Researcher: The target is a low molecular weight phosphotyrosine protein phosphatase from Bacteroidota: MKILFVCLGNICRSPIAETVFNQLLAEKGLTEHYEIDSAGLDNYHEGELADPRMRRHAELHGYNITHRSRPIKPSDFNHFDLILGMDPSNIRELLSRASEANRHKIKLLGDYCQQHTVDAIPDPYLGVDKDFEYVIELVEDACAGLLLEIESNGEHTRS

The starting minibinder is: SKEEEDEAELEKLRGELERLIALKEANRGDEKFMRYLGHLQKQLIEAMRERAERVRRHRAASQ

Predicted structure:
């Protein structure tokens, strides 16, 4: 299963989503069945580590974000099986770039939350410490729900 | 209450918009960053519009 997490800058939301999902896979012994990456819809931050605030808050929860920002590329739409946007603006942009055949791959990550009902995982870039904590809270819930959804429908030999 | 939460969130978003405007003023010569900030502004305005509508509905429902 090949999954791409996407946000605008690839320095806050999508890097933590990638990191949280990878850690969840490791905890469940599923890492070898997945390919996980993240990308940005804009290239301004290309090559940068995640936002220092996002990295600091992630570290408090035991996560180490090592991803460097990269823009999404045309080949990503064919390569990945699932492409997860953070907010409706991300979804609209992804759909505008995807071919008809690939549009079914594009989903909103927040829709997988089991303990929250949200329209978006909000962008913390202009926010404060509690906004970064809230992103982590939502991402943890959504990633757990996403994995549950995939594994319940999956061809995997372990559940 | 939900009304108080929506009003507090709207006020927070107004503060973020002020910070965004300041960033745009400080970075006018950086075309890539200005484009990035433009995308952020669009997201912020959409969020503010949604919250303002919810506050208006709460006030109307209490009339």
């Amino acid at each position: 299963m090949k999954i791409l997490f996407v946000c605008l800058g690839n320095i806050c939301r999508s890097p933590i989503a990638e990191t949280v999902f990878n850690q969840l896979l490791a905890e469940k012994g599923l890492t070898e069945h997945y390919e996980i990456d993240s990308a940005g819809l804009d290239n301004y931050h290309e090559g940068e580590l995640a936002d220092p605030r996002m990295r600091r808050h992630a570290e408090l929860h035991g996560y180490n974000i090592t991803h460097r920002s990269r823009p999404i590329k045309p080949s990503d739409f064919n390569h990945f099986d699932l492409i997860l946007g953070m907010d409706p603006s991300n979804i609209r942009e992804l759909l505008s770039r995807a071919s008809e055949a690939n549009r079914h791959k594009i989903k909103l990550l927040g829709d997988y939350c089991q303990q929250h009902t949200v329209d978006a995982i909000p962008d913390p870039y202009l926010g404060v410490d509690k906004d970064f904590e809230y992103v982590i809270e939502l991402v943890e819930d959504a990633c757990a729900g996403l994995l549950l959804e995939i594994e319940s429908n999956g061809e995997h030999t372990r559940s | 209450s939900k009304e108080e939460e929506d009003e507090a969130e709207l006020e927070k978003l107004r503060g973020e918009l002020e910070r965004l405007i300041a960033l745009k003023e400080a970075n006018r010569g950086d075309e890539k960053f200005m484009r990035y900030l433009g995308h952020l502004q669009k997201q912020l305005i959409e969020a503010m519009r949604e919250r303002a509508e919810r506050v208006r509905r709460h006030r109307a429902a209490s009339q």

Where do they meet?

Modeller: The structures and all effects on binding here are computed, not measured. The binder's second helix lies across target loops bearing Leu8, Asp42, Tyr44 and Tyr125, and reaches Arg92 on a target helix. Its first helix meets target Leu126 and Asp131.

Researcher: In the binder's second helix, Lys32 rests against target Tyr44 and Glu46 forms a salt bridge with target Arg92. What does Lys32→Phe/Glu46→Pro do?

Modeller: It gives a large predicted loss, with no reliable placement of the binder. Proline removes the charge and probably disturbs the helix, though either replacement could be responsible.

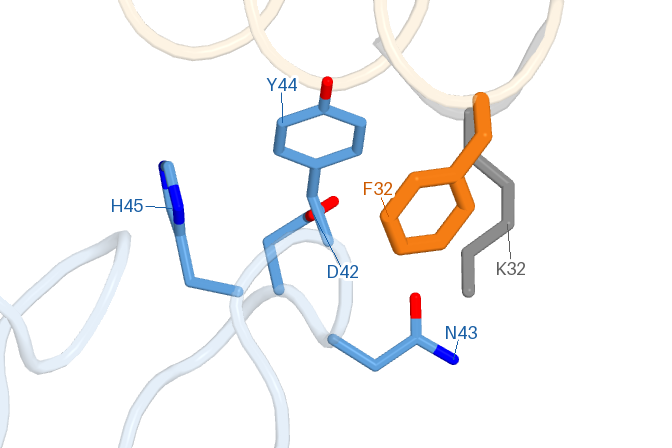
Binder Lys32→Phe overlaid on the earlier pose near target Tyr44, with the old side chain gray, the new orange and target residues blue. Throughout, dashed lines are the polar contacts of just the one model drawn; the text goes by what most predictions agree on, which may be fewer bonds.

Researcher: Binder Glu16, in the first helix, touches target Leu126 near the like-charged Asp131. Binder Arg35, in the second, pairs with target Asp42 and hydrogen-bonds to Asn43. What about Glu16→Asp/Arg35→Trp?

Modeller: Predicted affinity is lower. Aspartate keeps the Leu126 contact, while tryptophan only grazes Asp42, so losing arginine's polar bonds is the likelier cause.

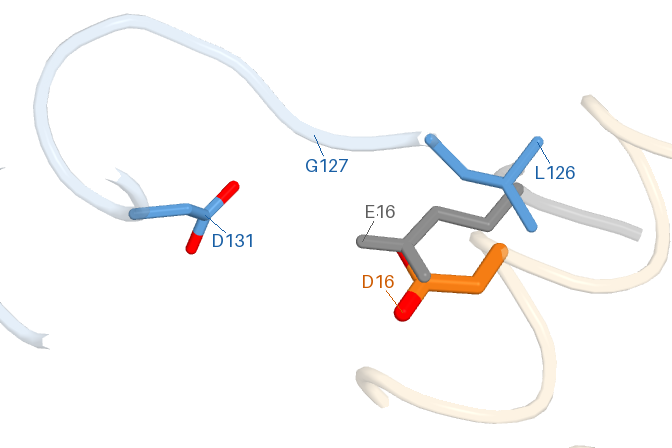
Binder Glu16→Asp beside target Leu126, Gly127 and Asp131.

Researcher: And Leu23→Ala/Tyr36→Leu? Leu23, in the first helix, brushes target Leu126; Tyr36, in the second, nestles among target Leu8, Gly9, Asp42, Tyr44, His45 and Tyr125.

Modeller: That is expected to hurt badly. No dependable complex emerges, perhaps because leucine cannot fill the space the aromatic ring occupies.

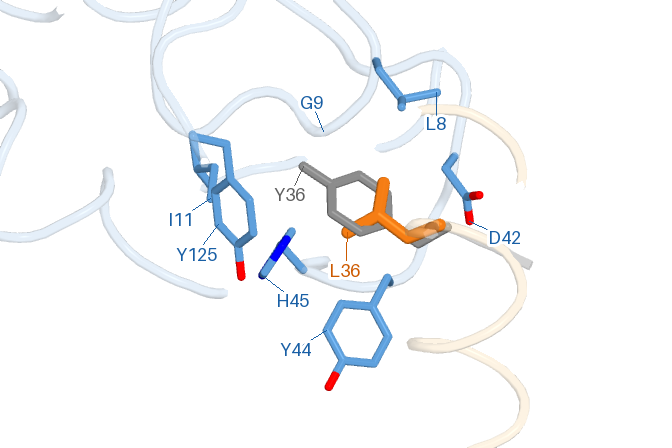
Binder Tyr36→Leu among target Leu8, Tyr44, His45 and Tyr125.

Researcher: Asp30, in the binder's loop, skims target Tyr44, and His39, in its second helix, leans on target Leu8. How does Asp30→Ser/His39→Asn fare?

Modeller: It is predicted to strengthen binding, and replaces the starting design as the incumbent. Serine makes no lasting contact, while asparagine keeps Leu8 and adds a hydrogen bond to target Asp42. That bond plausibly helps, although the replacements are not separated.

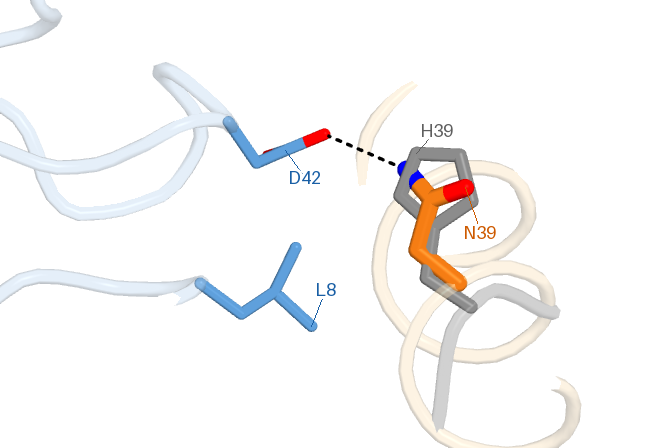
Binder His39→Asn with target Leu8 and Asp42.

Researcher: Building on that, Glu16→Leu/Asn39→Phe changes the glutamate by target Leu126 and Asp131, and the asparagine touching target Leu8 and Asp42. What follows?

Modeller: Predicted affinity is far lower, and the binder's position becomes uncertain. Phenylalanine cannot donate the hydrogen bond and may crowd the site, but losing Glu16 could also matter.

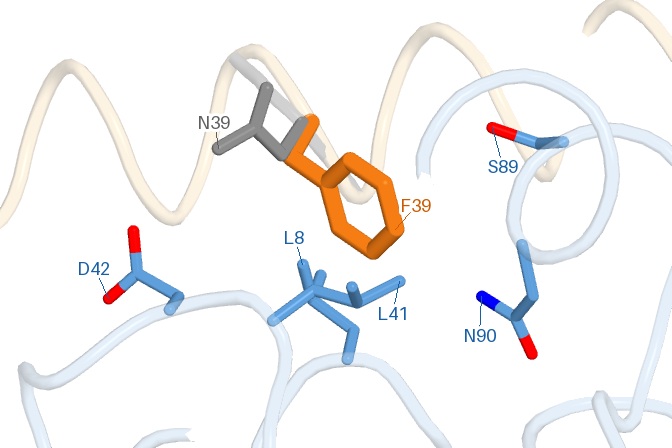
Binder Asn39→Phe overlaid on the earlier pose near target Leu8 and Asp42.

Researcher: What of Glu16→Ile/Gln43→Val? Glu16 lies against target Leu126, while Gln43, in the second helix, touches target Leu8 and hydrogen-bonds to target Arg13, Asn90 and Asp123.

Modeller: A large predicted loss. The binder sits differently, and neither new residue holds a contact. Valine has no amide to sustain those hydrogen bonds, and both new side chains are beta-branched, which may strain the helices.

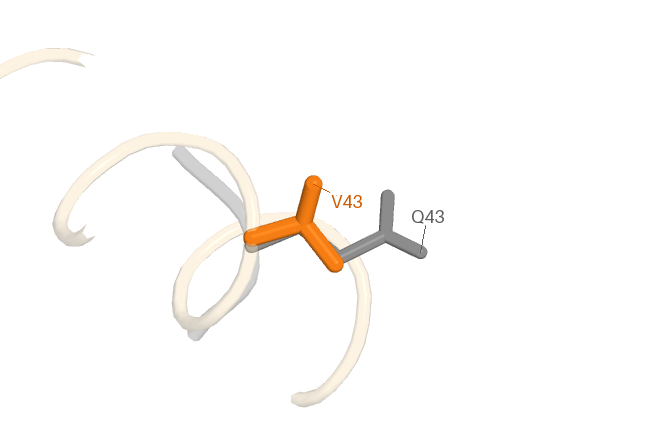
Binder Gln43→Val, with the earlier binder overlaid on the variant's pose.

Researcher: Binder Leu20, in the first helix, contacts target Leu126, and binder Leu40, in the second, meets target Leu8, Tyr125 and Leu126. What happens with Leu20→Lys/Leu40→Lys?

Modeller: Binding is predicted to weaken sharply, with no credible docking arrangement. Burying charges against that hydrophobic surface is probably costly.

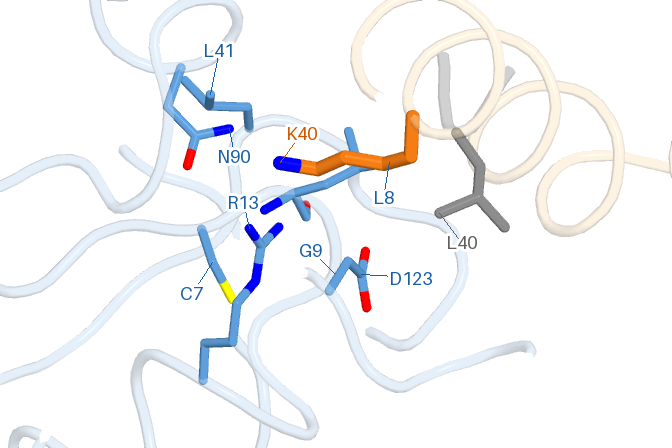
Binder Leu40→Lys overlaid on the earlier pose near target Leu8, Arg13 and Asp123.

Researcher: Consider Lys32→Glu/Glu46→Pro. The lysine lies on target Tyr44; the glutamate touches target Ser89 and pairs with Arg92.

Modeller: This variant is expected to hurt greatly, and cannot be placed reliably. Proline within a helix is again a suspect, but Lys32 again changes alongside it.

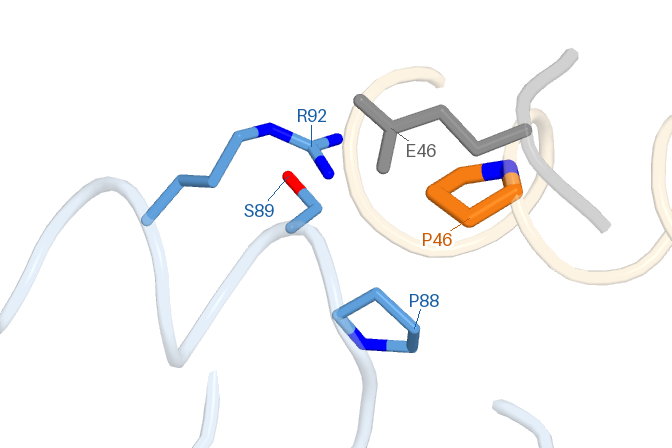
Binder Glu46→Pro overlaid on the earlier pose near target Pro88, Ser89 and Arg92.

Researcher: In the binder's first helix, Arg19 hydrogen-bonds to the backbone of target Leu126, a residue Leu23 just reaches. What about Arg19→Lys/Leu23→Arg?

Modeller: It is a predicted loss. Yet lysine keeps the backbone bond, arginine settles against Leu126, and contacts appear elsewhere with target Asn43, Pro88 and Ser89. The contacts do not explain this result.

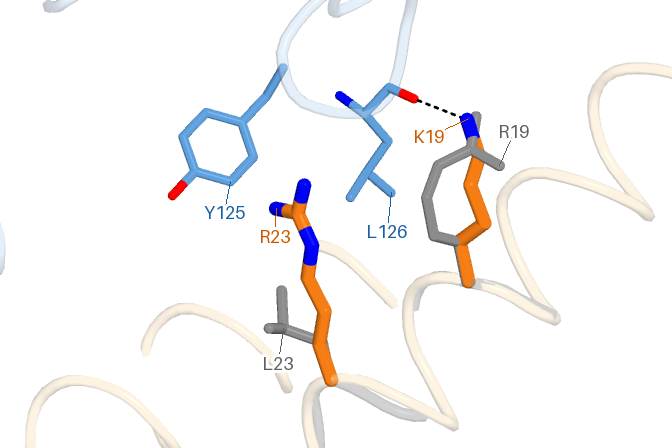
Binder Arg19→Lys/Leu23→Arg beside target Tyr125 and Leu126.

Researcher: Farther along the binder's second helix, Glu50 sits against the like-charged target Asp119, with which binder Arg54 forms a salt bridge. And Glu50→Met/Arg54→Lys?

Modeller: Predicted affinity is higher, making this variant the incumbent. Methionine lies against target Pro88 and Asp119, and lysine preserves the salt bridge. Trading charge repulsion for nonpolar contact is a likely reason, though neither replacement is seen alone.

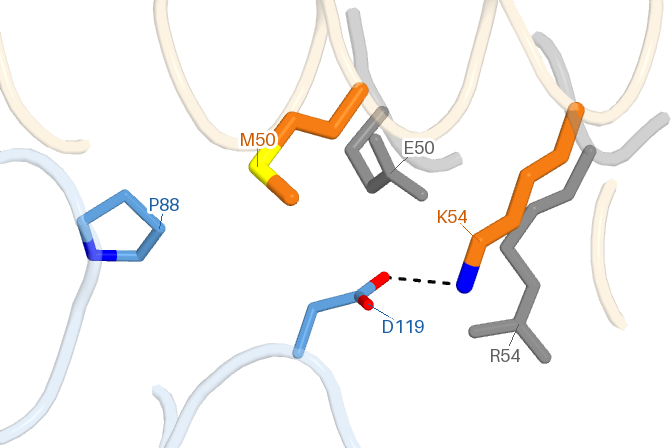
Binder Glu50→Met/Arg54→Lys with target Pro88 and Asp119.

Researcher: From there, how does Lys32→Met/Glu46→Leu do, changing the partners of target Tyr44 and Arg92?

Modeller: It brings a large predicted loss and no trustworthy pose. Leucine suits helices, so helix breaking seems insufficient to explain every variant at this pair. The salt bridge, the lysine or both probably matter.

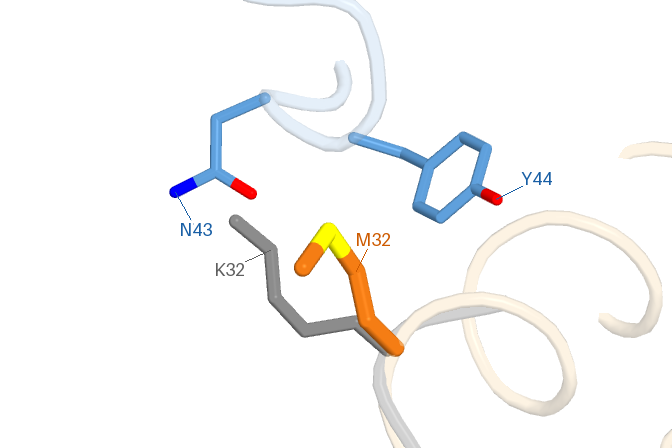
Binder Lys32→Met overlaid on the earlier pose near target Asn43 and Tyr44.

Researcher: In the binder's loop, neither Arg28 nor Ser30 consistently touches the target. What does Arg28→Gln/Ser30→Asp do?

Modeller: Predicted affinity is about unchanged, so the incumbent stays. Glutamine remains unengaged, and the restored aspartate skims target Tyr44. This suggests that binder Asn39, rather than Ser30, accounts for their earlier predicted gain.

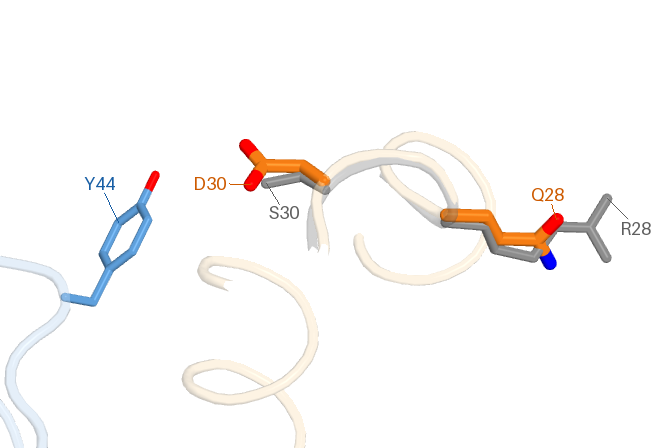
Binder Arg28→Gln/Ser30→Asp with target Tyr44.

Researcher: What about Tyr36→Phe/Gln41→His? Tyr36 contacts target Leu8, Asp42, Tyr44, His45 and Tyr125, while Gln41, on the same helix, has no regular target partner.

Modeller: It is predicted to weaken binding greatly. Phenylalanine keeps those contacts except Asp42, histidine finds no partner, and binder Gln43 loses its hydrogen bond to target Asn90. The tyrosine hydroxyl may help seat the helix, though an indirect effect of histidine is possible.

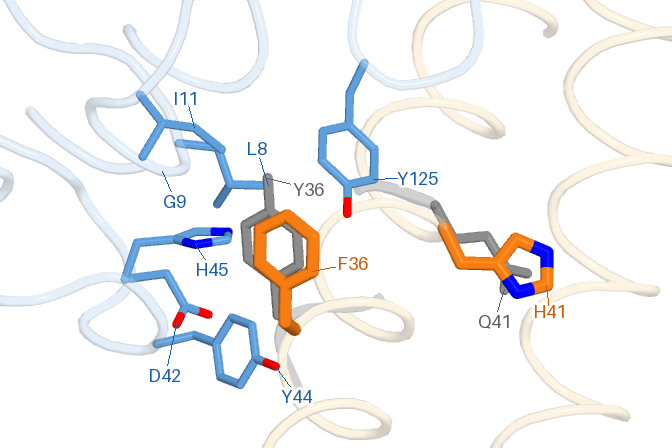
Binder Tyr36→Phe/Gln41→His with target Leu8, Asp42, Tyr44, His45 and Tyr125.

Researcher: Binder Glu46 pairs with target Arg92, and Glu53, on the same binder helix, makes no stable contact. How does Glu46→Asp/Glu53→Ala compare?

Modeller: There is essentially no predicted change, and the incumbent is kept. Aspartate retains the salt bridge, alanine stays unengaged, and binder Leu40 picks up target Asp123. Charge seems to matter more than length at position 46.

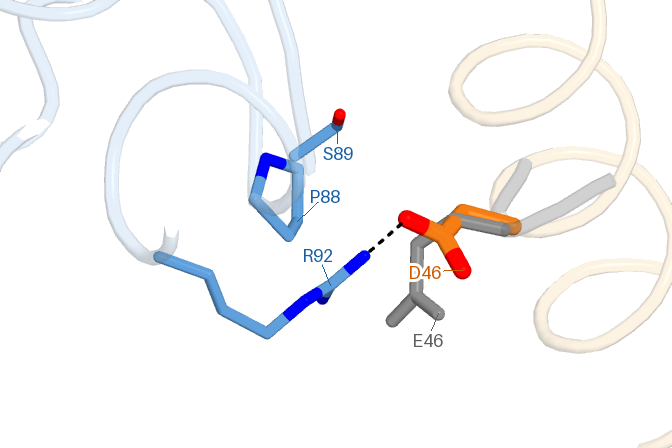
Binder Glu46→Asp near target Pro88, Ser89 and Arg92.

Researcher: Take Leu40→Gln/Glu46→Arg. The leucine touches target Leu8, Tyr125 and Leu126, and the glutamate bridges to target Arg92.

Modeller: Predicted affinity is much lower, with no well-defined complex. Glutamine brings a polar group to a hydrophobic patch, and arginine would face another positive charge; either could be enough.

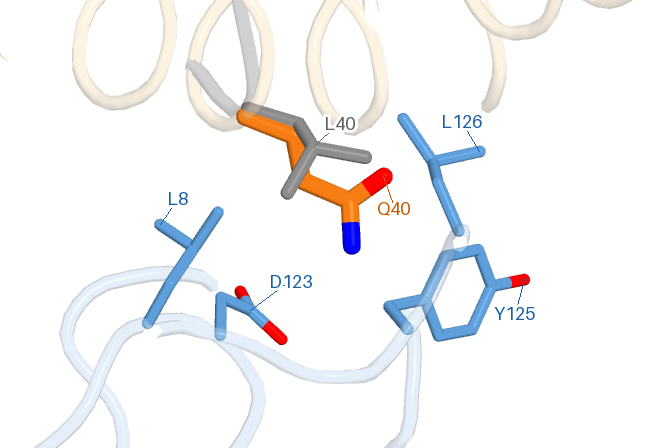
Binder Leu40→Gln overlaid on the earlier pose near target Leu8, Tyr125 and Leu126.

Researcher: And Lys32→Glu/Tyr36→Asp? Both old residues touch target Tyr44, and the tyrosine also meets target Leu8, Asp42, His45 and Tyr125.

Modeller: The pair is expected to hurt severely, leaving the pose unresolved. Losing the ring and adding negative charge near target Asp42 are plausible causes.

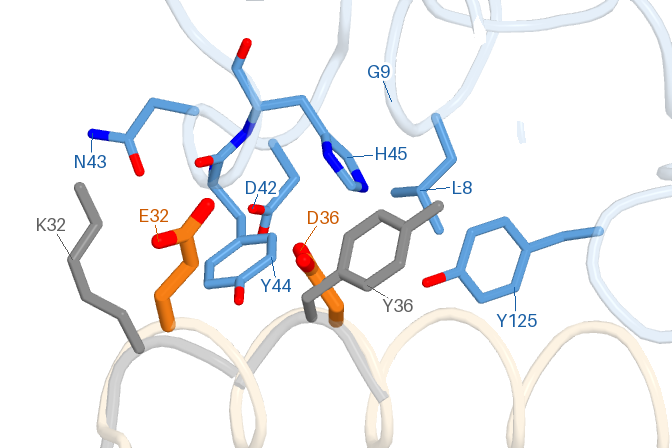
Binder Lys32→Glu/Tyr36→Asp overlaid on the earlier pose near target Asp42, Tyr44 and Tyr125.

Researcher: Which design is best overall?

Modeller: The one carrying Asp30→Ser/His39→Asn/Glu50→Met/Arg54→Lys, with a confidently modelled interface and a large predicted gain over the start: SKEEEDEAELEKLRGELERLIALKEANRGSEKFMRYLGNLQKQLIEAMRMRAEKVRRHRAASQ

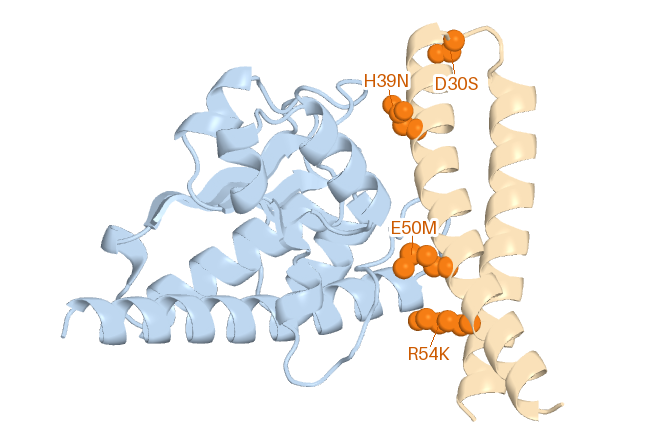
The whole final complex, with the target pale blue, the binder pale orange and side chains that differ from the start as orange spheres.

Researcher: What does this target want from a binder?

Modeller: The replacements come in pairs, so each position's role is an inference. At the center, the predictions favor tyrosine at binder position 36, hydroxyl included, and leucines at 20 and 40 for the patch formed by target Leu8, Tyr125 and Leu126. They favor amides nearby: binder Asn39 for target Asp42, and binder Gln43 for target Arg13, Asn90 and Asp123.

Around that center, they favor arginine at binder position 35 for target Asp42, an acid at 46 for target Arg92, an uncharged side chain such as methionine at 50 by target Pro88, and a positive charge at 54 for target Asp119. Binder Glu16, Arg19, Leu23 and Lys32 seem safest kept, while positions 28, 30 and 53 appear tolerant. The predictions argue against proline in the second helix, polar or charged groups on the hydrophobic patch, and nonpolar side chains in place of those that supply the hydrogen bonds and salt bridges.